An arginine on the bacterial sulfur carrier protein ThiS sat between the two chains of an antibody Fv, salt-bridged to a glutamate from each. The structures and binding effects described here were all computed, and none has been tested by experiment.

Target sequence: MNIVVNGCERDVPEDVTVADLIKLVGHAPDGRGIAAARNGEVVNRHRWGATAVEEGDRVEILGAVQGG

Starting Fv: VH: EVQLVESGGGLVQPGGSLKLSCAASGFTLGNYWIHWVRQASGKGLEWVGRIERKSNSGATAYAASMRGRLTISRDDSKNTAFLQMNSLKSDDTAMYYCVIEKDTVFDQWGQGTLVTVSS VL: DIVMTQSPLSLSVTPGEPASISCRSSQSLLDDDDGNTLEWYLQKPGQSPQPLIYLVSKRVSGVPDRFSGSGSGTDFTLKIIRVEAEDAGTYYCMQLGPKSETFGQGTRLEIK

In silico complex, binder last:
């Protein structure tokens, strides 16, 4: 499926979660200092792994990313 | 058609064990976190525990009152989740629901399976 | 586990009048990045529970706008502006957290 992550188009598997996307772009091992939103709604940290993304979703991942 | 169907409930003696099943049809259970929630007759809802999707971590969590007596598992190849209950007590008598979490919400509930713990 | 306490436990309301249900947590829910969140559910007689509110105040798709949620810290409220006959049932708050989920004991709403 095709989604937008931090303004960039990406082709990802259909079973991807917000947690998977954070692993893809994030550098914080425990997720501290990272915030995520899907289509403008905040996704609580403890529920990143429960939040599937869908075709055309816009996901924003902000935080302390090493080497950016 | 999307369905969750619980099974494996029944009458069991105190101290006994029982394994409940939750079978999904019409969707892929492996994509979701799965919860078990119980409700004693005429009483409120009580969260029992959960299992995360395996592609993520497969981690489990349990209500403090149930810790040490429960194991939640899943077999995504059979589109089924399980609740193993041990050391059953009379106050474990309840309807047990299988629930999927979608978008942080307990979205789809099964019809429930009744567990009766009585001598 | 976080204990959720609802009040009142039972409420009887005339159609068209407002209703308000309180939910209190044993500890603060919205304290930091690991903050718990709060949801509201309705169980109509003979039915499985259905979600109403998530993230304290956001309505689930298809839920009428007469339902609203509010609160922070330890105190949360579900309000129904104008109660209708179809609103009868038992309302539960639920906290969702990193370690566990917890329901309140329920508030039964009857329509006079």
């Amino acid at each position: 499926m095709n989604i937008v992550v931090n303004g960039c188009e990406r082709d990802v598997p259909e079973d991807v979660t917000v947690a998977d996307l954070i692993k893809l772009v994030g550098h914080a091992p425990d997720g501290r200092g990272i915030a995520a939103a899907r289509n403008g709604e905040v996704v609580n940290r403890h529920r990143w792994g429960a939040t599937a993304v869908e075709e055309g979703d816009r996901v924003e991942i902000l935080g302390a990313v090493q080497g950016g | 058609e999307v369905q969750l169907v619980e099974s494996g409930g029944g009458l069991v003696q105190p101290g006994g064990s029982l394994k409940l099943s939750c079978a999904a049809s019409g969707f892929t259970l492996g994509n979701y976190w799965i919860h078990w929630v119980r409700q004693a007759s005429g009483k409120g809802l009580e969260w029992v525990g959960r299992i995360e999707r395996k592609s993520n971590s497969g981690a489990t969590a349990y209500a403090a009152s149930m810790r040490g007596r429960l194991t939640i598992s899943r077999d995504d190849s059979k589109n089924t989740a399980f609740l193993q209950m041990n050391s059953l007590k009379s106050d474990d008598t309840a309807m047990y629901y299988c629930v999927i979490e979608k978008d942080t919400v307990f979205d789809q509930w099964g019809q429930g399976t009744l567990v009766t713990v009585s001598s | 586990d976080i204990v959720m306490t609802q009040s009142p436990l039972s409420l009887s309301v005339t159609p068209g009048e407002p209703a308000s249900i309180s939910c209190r947590s044993s500890q603060s829910l919205l304290d930091d990045d690991d903050g718990n969140t709060l949801e509201w559910y309705l169980q109509k007689p003979g039915q499985s529970p259905q979600p109403l509110i998530y993230l304290v105040s956001k309505r689930v798709s298809g839920v009428p706008d007469r339902f609203s949620g509010s609160g922070s810290g330890t105190d949360f409220t579900l309000k129904i502006i104008r109660v209708e006959a179809e609103d009868a049932g038992t309302y539960y708050c639920m906290q969702l957290g990193p370690k566990s989920e917890t329901f309140g004991q329920g508030t039964r709403l009857e329509i006079k």

Residues are numbered sequentially along each chain. Binder residues carry the label VH or VL, and unlabelled residues belong to the target, where that arginine was Arg47. Each variant was built on and compared with the reference, the best design up to that point.

## Variant 1: VL D34N + G35M + L55H

In CDR-L1, VL Asp34 formed a salt bridge with Arg45, and the VL Gly35 backbone hydrogen-bonded to His46. In CDR-L2, VL Leu55 grazed Val42 and Asn44. In this variant, the predicted interaction with the target was preserved, and the reference stayed unchanged. VL Asn34 only brushed His46, VL Met35 brushed Arg45, and VL His55 had no lasting partner. The contacts did not explain why losing two polar interactions cost so little.

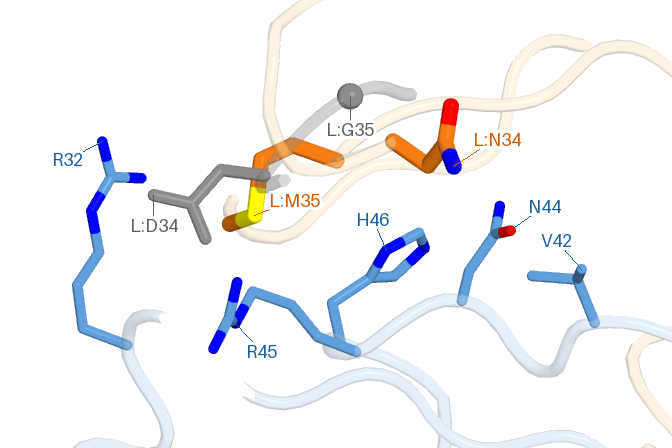
VL G35M + D34N near Arg32, Val42, Asn44, Arg45 and His46, with old side chains gray, new ones orange and target residues blue. Dashes in these pictures mark polar contacts in a single prediction; the discussion ignores those that don't recur across predictions.

## Variant 2: VH D103T

VH Asp103, in CDR-H3, made a salt bridge with Arg38. As I read the prediction, VH D103T was a non-event for binding, and it was not kept. The threonine lightly touched Arg38, Ala50, Thr51 and Ala52. The bridge may have contributed little, as often happens when water competes for both charges.

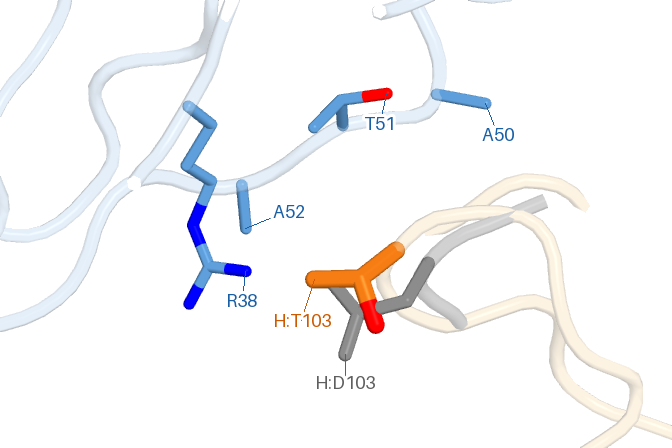
VH D103T with Arg38, Ala50, Thr51 and Ala52.

## Variant 3: VH E101S + VL Y54R + VL G97H

VH Glu101, in CDR-H3, lay against Arg47 and paired with its charge. The backbone of VL Gly97, in CDR-L3, hydrogen-bonded to the same arginine, while framework residue VL Tyr54 touched and hydrogen-bonded to Glu41. Predicted binding after these substitutions was worse than that of the reference. No reliable pose emerged, and the loss could not be assigned to any one change.

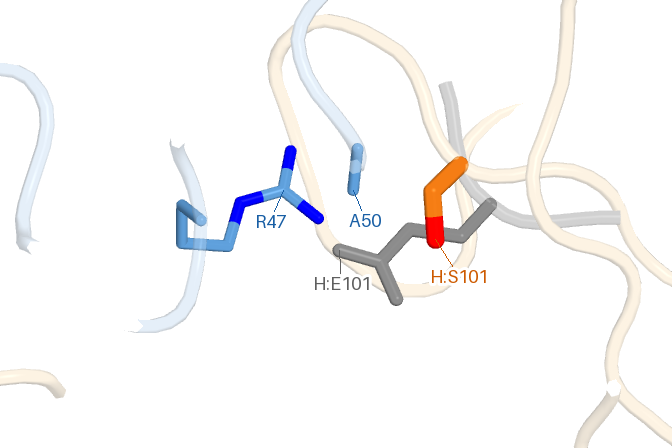
VH E101S with Arg47 and Ala50.

## Variant 4: VH E101W

Here only VH Glu101, the heavy chain's salt-bridge partner for Arg47, was replaced. Modelled binding under VH E101W was severely impaired. The complex could not be placed with confidence, but tryptophan removes the negative charge and adds a bulky ring, and either could have disturbed the fit around Arg47.

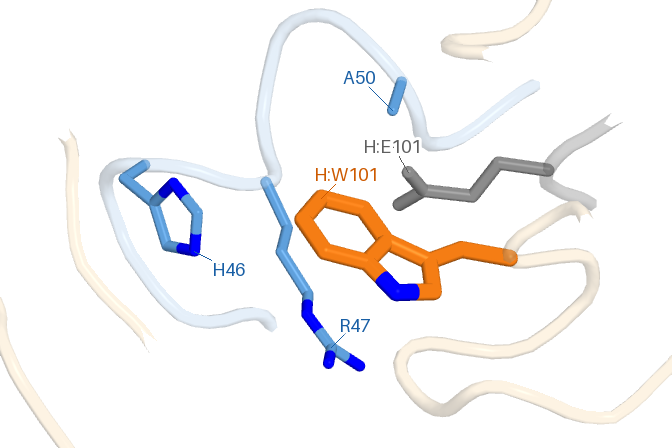
VH E101W with His46, Arg47 and Ala50.

## Variant 5: VL Y54R

VL Tyr54 rested against Glu41 and hydrogen-bonded to it. Adding VL Y54R alone was expected to make binding tighter, and this variant became the reference. The arginine formed a salt bridge with Glu41, and VL Leu55 now leaned on that glutamate too. A positive partner probably suited the carboxylate better than a neutral hydroxyl did. This also suggested that the loss in variant 3 came from one or both of its other substitutions.

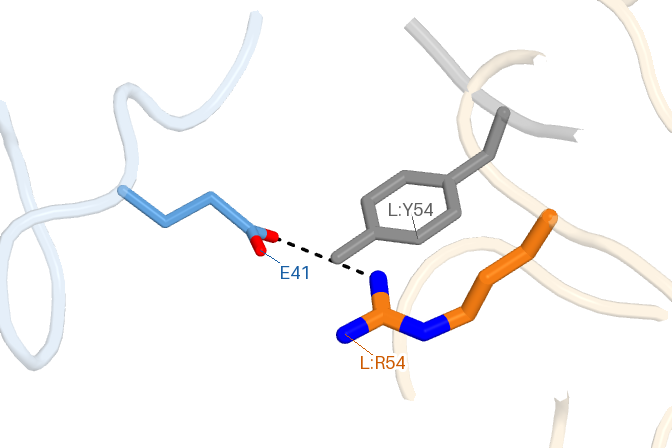
VL Y54R with Glu41.

## Variant 6: VH T104I

VH Thr104, in CDR-H3, sat against Arg47. In the VH T104I variant, the computed interaction was about as strong as before, so threonine stayed. Isoleucine kept the Arg47 contact and also reached Val43. Both side chains are beta-branched, which may explain the tolerance, but the extra contact brought no clear benefit.

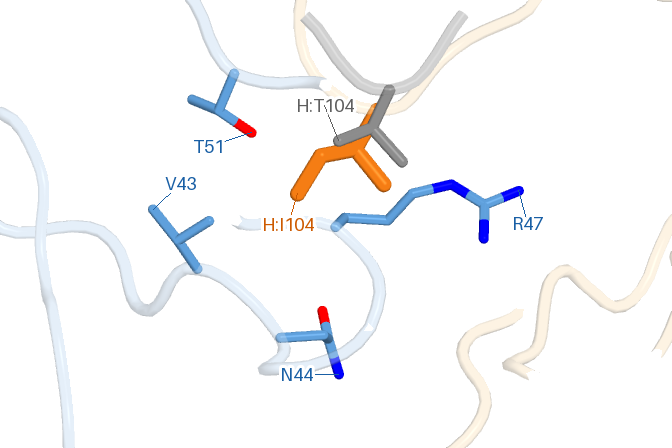
VH T104I with Val43, Asn44, Arg47 and Thr51.

## Variant 7: VH R50S

VH Arg50, in CDR-H2, held its positive charge near that of Arg47. On my reading of the model, VH R50S was a large loss for binding. Serine made no consistent target contact, and VH Trp33 in CDR-H1 lost its packing against Gly49. Despite the apparent repulsion, the long arginine side chain may have helped to position that tryptophan.

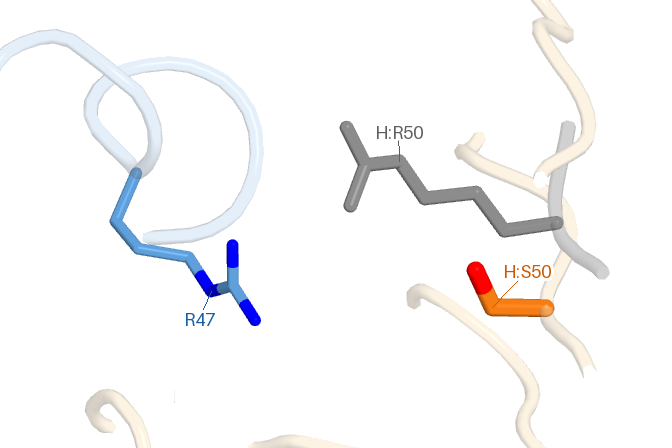
VH R50S with Arg47.

## Variant 8: VL T37I

VL Thr37, in CDR-L1, had no lasting contact with the target. Predicted binding after VL T37I was better than that of the reference, and the substitution was carried forward with VL Y54R. Isoleucine settled against Asn44 and His46. Its larger, nonpolar side chain probably filled space that threonine had left open.

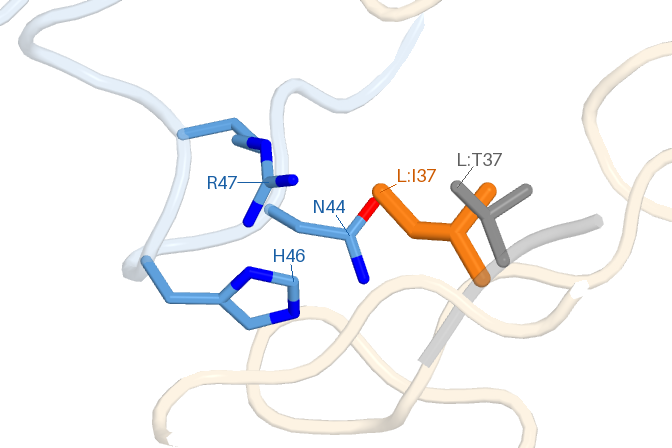
VL T37I with Asn44, His46 and Arg47.

## Variant 9: VH R50Q

VH Arg50, still close to Arg47, was exchanged for neutral glutamine. Computed binding under VH R50Q was impaired. Glutamine only skimmed Arg47. The penalty was smaller than with serine, although against a different reference, so a longer side chain may have supplied part of the arginine's support.

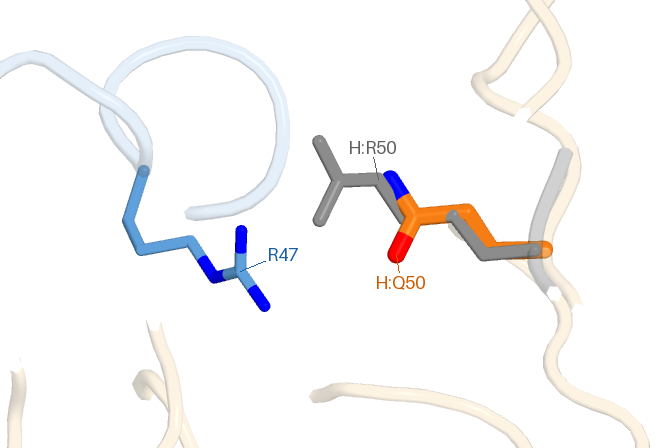
VH R50Q with Arg47.

## Variant 10: VL D32R + D34G + I37L

In the reference, the VL Asp32 backbone hydrogen-bonded to Asn44, VL Asp34 now only grazed Arg45 and His46, and VL Ile37 lay against Asn44 and His46. These CDR-L1 substitutions were predicted to make binding much weaker. The Fv adopted a different pose, with VL Arg32 salt-bridged to Asp20 but pressed against the positive Lys23. VL Gly34 had no stable contact, and VL Leu37 kept only His46. Losing two acids near a basic stretch of the target may have encouraged the shift, but no substitution was tested alone.

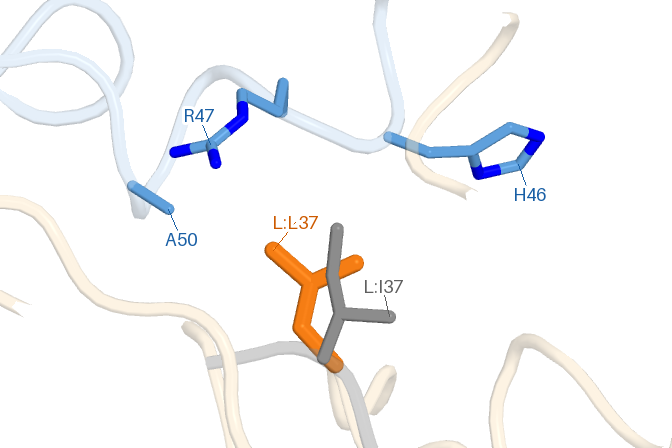
VL I37L with His46, Arg47 and Ala50, the old binder overlaid on the new pose.

## Variant 11: VL G97R

VL Gly97 hydrogen-bonded to Arg47 through its backbone. In the VL G97R variant, the modelled interaction was weakened. That bond disappeared, and the new arginine found no steady partner. CDR-L1 contacts also shifted: VL Asp34 gained hydrogen bonds with Asn44 and Arg45, while VL Asp33 and VL Gly35 lost backbone bonds to Arg45 and His46, respectively. Glycine probably allowed a loop shape or close approach that a side chain hindered.

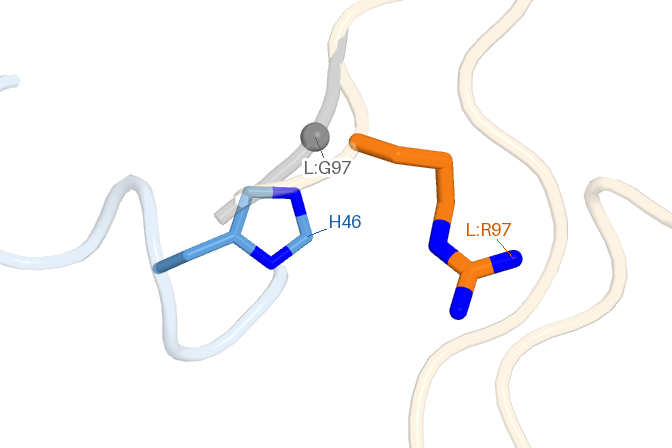
VL G97R with His46.

## Variant 12: VH E101G + VL D32H + VL D33Q

VH Glu101 paired with Arg47, while the backbones of VL Asp32 and VL Asp33 bonded to Asn44 and Arg45, respectively. I read this combination as a large predicted loss for binding. It gave no trustworthy pose. Removing the glutamate was a plausible cause, in line with variants 3 and 4, though the VL changes could have contributed.

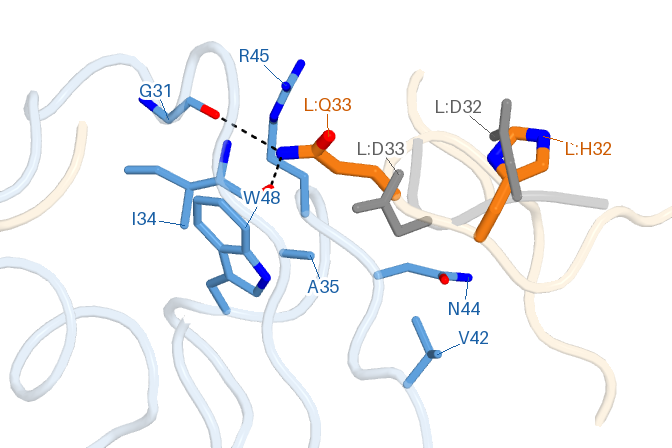
VL D32H + D33Q with target residues including Val42, Asn44, Arg45 and Trp48.

## Variant 13: VL D33E

VL Asp33 shared a backbone-to-backbone hydrogen bond with Arg45. Expected binding after VL D33E was on par with that of the reference, which was retained. Glutamate kept the bond and added a salt bridge to Arg45. The cost of ordering and desolvating a longer side chain may have cancelled the attraction.

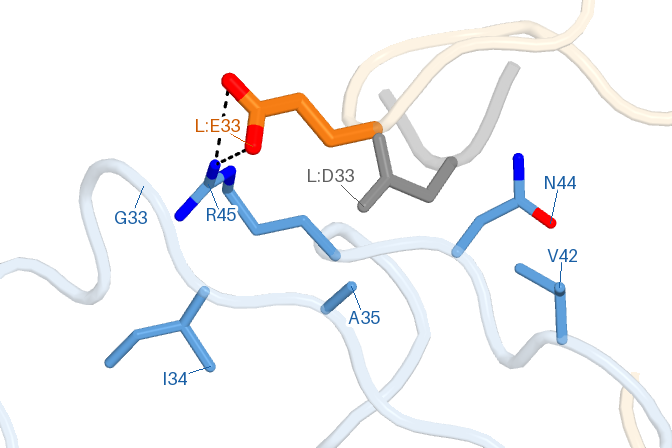
VL D33E with target residues including Val42, Asn44 and Arg45.

## Variant 14: VH N56Q + VL G35R + VL L55M

VH Asn56, in CDR-H2, touched Gly49, the VL Gly35 backbone bonded to Asn44 and His46, and VL Leu55 leaned on Glu41. Predicted binding under these substitutions was improved, and all three entered the reference. VH Gln56 kept Gly49 and added hydrogen bonds to Thr17 and Asp20, while VL Arg35 and VL Met55 retained their predecessors' contacts. VL Asp34 gained bonds to the Arg45 and His46 backbones as VL Asp33 lost its bond to Arg45. Glutamine's extra reach may have helped, but the credit belonged to the set.

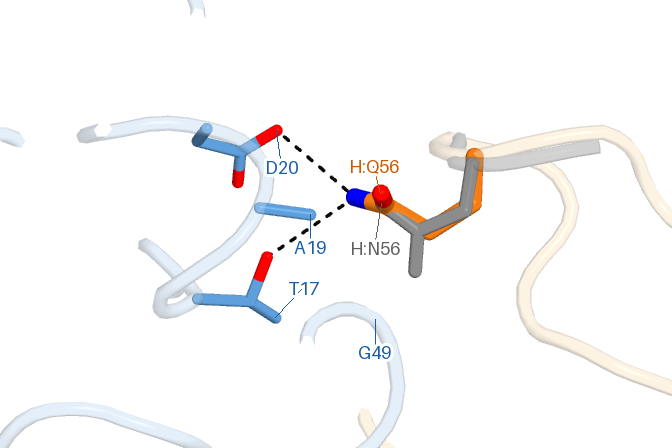
VH N56Q with Thr17, Ala19, Asp20 and Gly49.

## Variant 15: VH R50F + VH K102I + VL G97Q

VH Arg50 lay near Arg47, VL Gly97 bonded to it, and VH Lys102 in CDR-H3 made glancing contact with Glu54. Adding these substitutions was expected to make binding far weaker. No dependable pose was available to explain why, although two of them altered positions that had already proved sensitive.

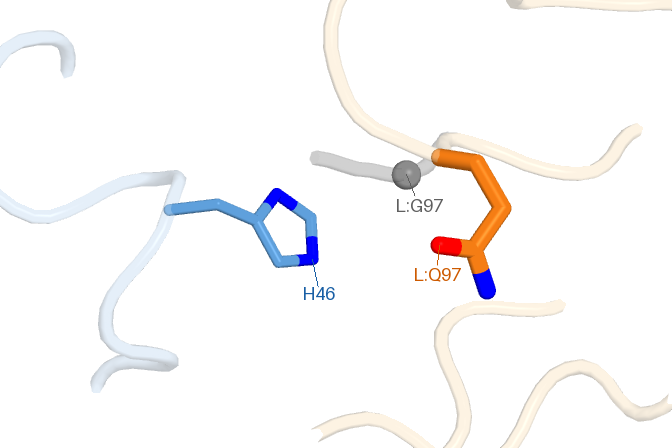
VL G97Q with His46.

## Variant 16: VL D33T + R35W + L96H

VL Asp33 brushed Arg45, the VL Arg35 backbone bonded to Asn44 and His46, and VL Leu96 in CDR-L3 flanked Arg47. In this variant, the computed interaction was greatly weakened. VL Thr33 lost touch with the target, and VL Trp35 met Val42 and kept the Asn44 bond but not the one to His46. VL His96 touched and hydrogen-bonded to Arg47. Elsewhere, VL Asp34 moved its packing from His46 to Asn44, and VH Asp103 approached the similarly charged Glu54. A looser hold on His46, that repulsion or a more polar wall beside Arg47 could each have mattered.

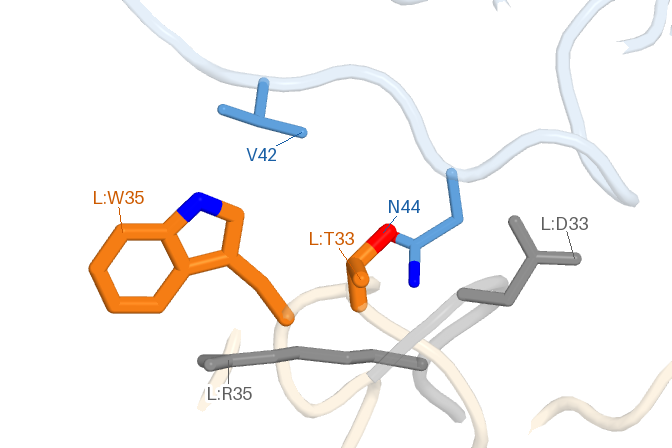
VL R35W + D33T with Val42 and Asn44, the old binder overlaid on the new pose.

## Variant 17: VH R50Y

Tyrosine replaced VH Arg50, the positive neighbour of Arg47. As I interpret the prediction, VH R50Y was a loss for binding. The ring made no persistent target contact. Small, polar and aromatic replacements had now all fallen short, suggesting a structural role for arginine that its target contacts did not reveal.

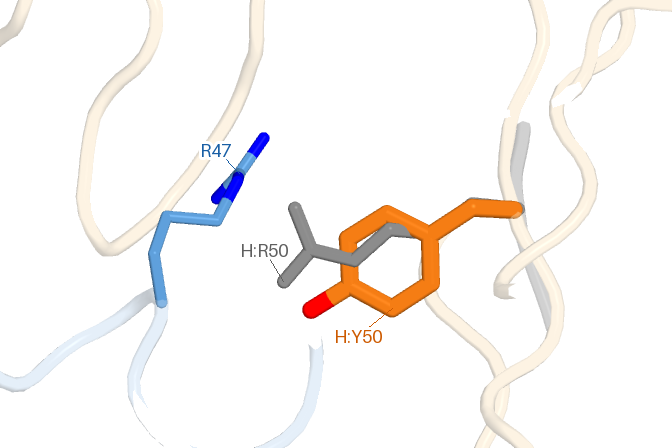
VH R50Y with Arg47.

## Variant 18: VL G97L

Leucine replaced VL Gly97, whose backbone bonded to Arg47. Modelled binding after VL G97L was far worse than that of the reference. Leucine lost that bond and merely grazed His46. VH Gln56 let go of Asp20 and VL Asp34 of Arg45, and new contacts, including a salt bridge from VH Lys102 to Glu54, did not compensate. As with arginine here, the likely problem was having a side chain at all.

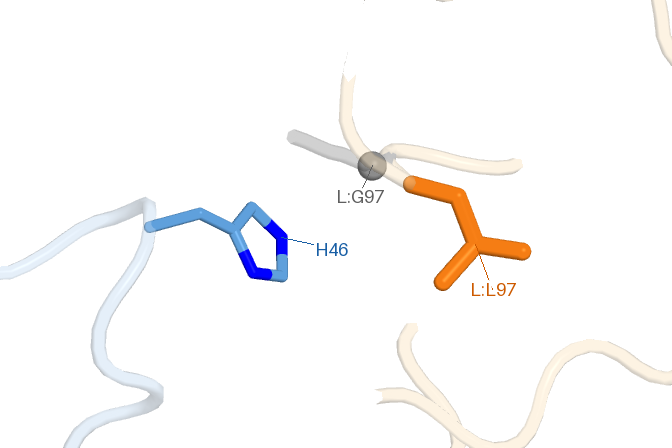
VL G97L with His46.

## The resulting design

The best design was variant 14, which carried VH N56Q and VL G35R + T37I + Y54R + L55M. It was predicted to bind far better than the starting Fv, with a confidently modelled interface.

Final Fv: VH: EVQLVESGGGLVQPGGSLKLSCAASGFTLGNYWIHWVRQASGKGLEWVGRIERKSQSGATAYAASMRGRLTISRDDSKNTAFLQMNSLKSDDTAMYYCVIEKDTVFDQWGQGTLVTVSS VL: DIVMTQSPLSLSVTPGEPASISCRSSQSLLDDDDRNILEWYLQKPGQSPQPLIRMVSKRVSGVPDRFSGSGSGTDFTLKIIRVEAEDAGTYYCMQLGPKSETFGQGTRLEIK

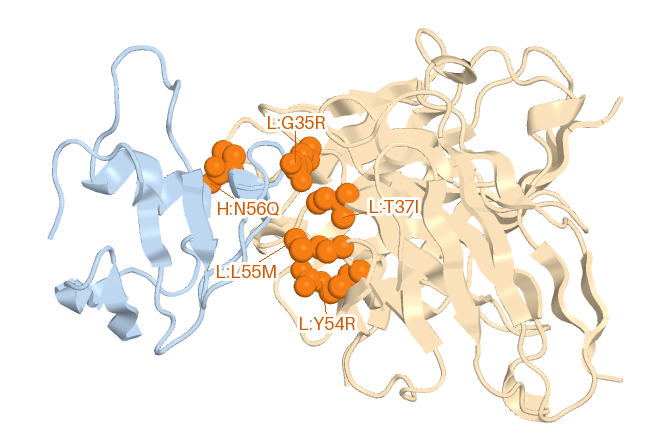
The whole final complex, with the target pale blue, the binder pale orange and side chains that differ from the start as orange spheres.

The predictions favored a binder that enclosed Arg47, with glutamates at VH 101 and VL 101, packing from VH Trp33 and VL Leu96, and a backbone hydrogen bond from VL Gly97. Around that core, they favored arginine at VL 54 to pair with Glu41 and nonpolar isoleucine at VL 37 against Asn44 and His46. Glutamine at VH 56, reaching Thr17 and Asp20, was favored as part of a set with VL Arg35 and VL Met55.

Salt bridges were not equally valuable, since removing one at VH 103 or adding one at VL 33 left predicted binding about the same. The changes to avoid, according to the models, were replacing VH Glu101, putting a side chain on VL Gly97, and removing VH Arg50, however unfavorable its charge looked beside Arg47.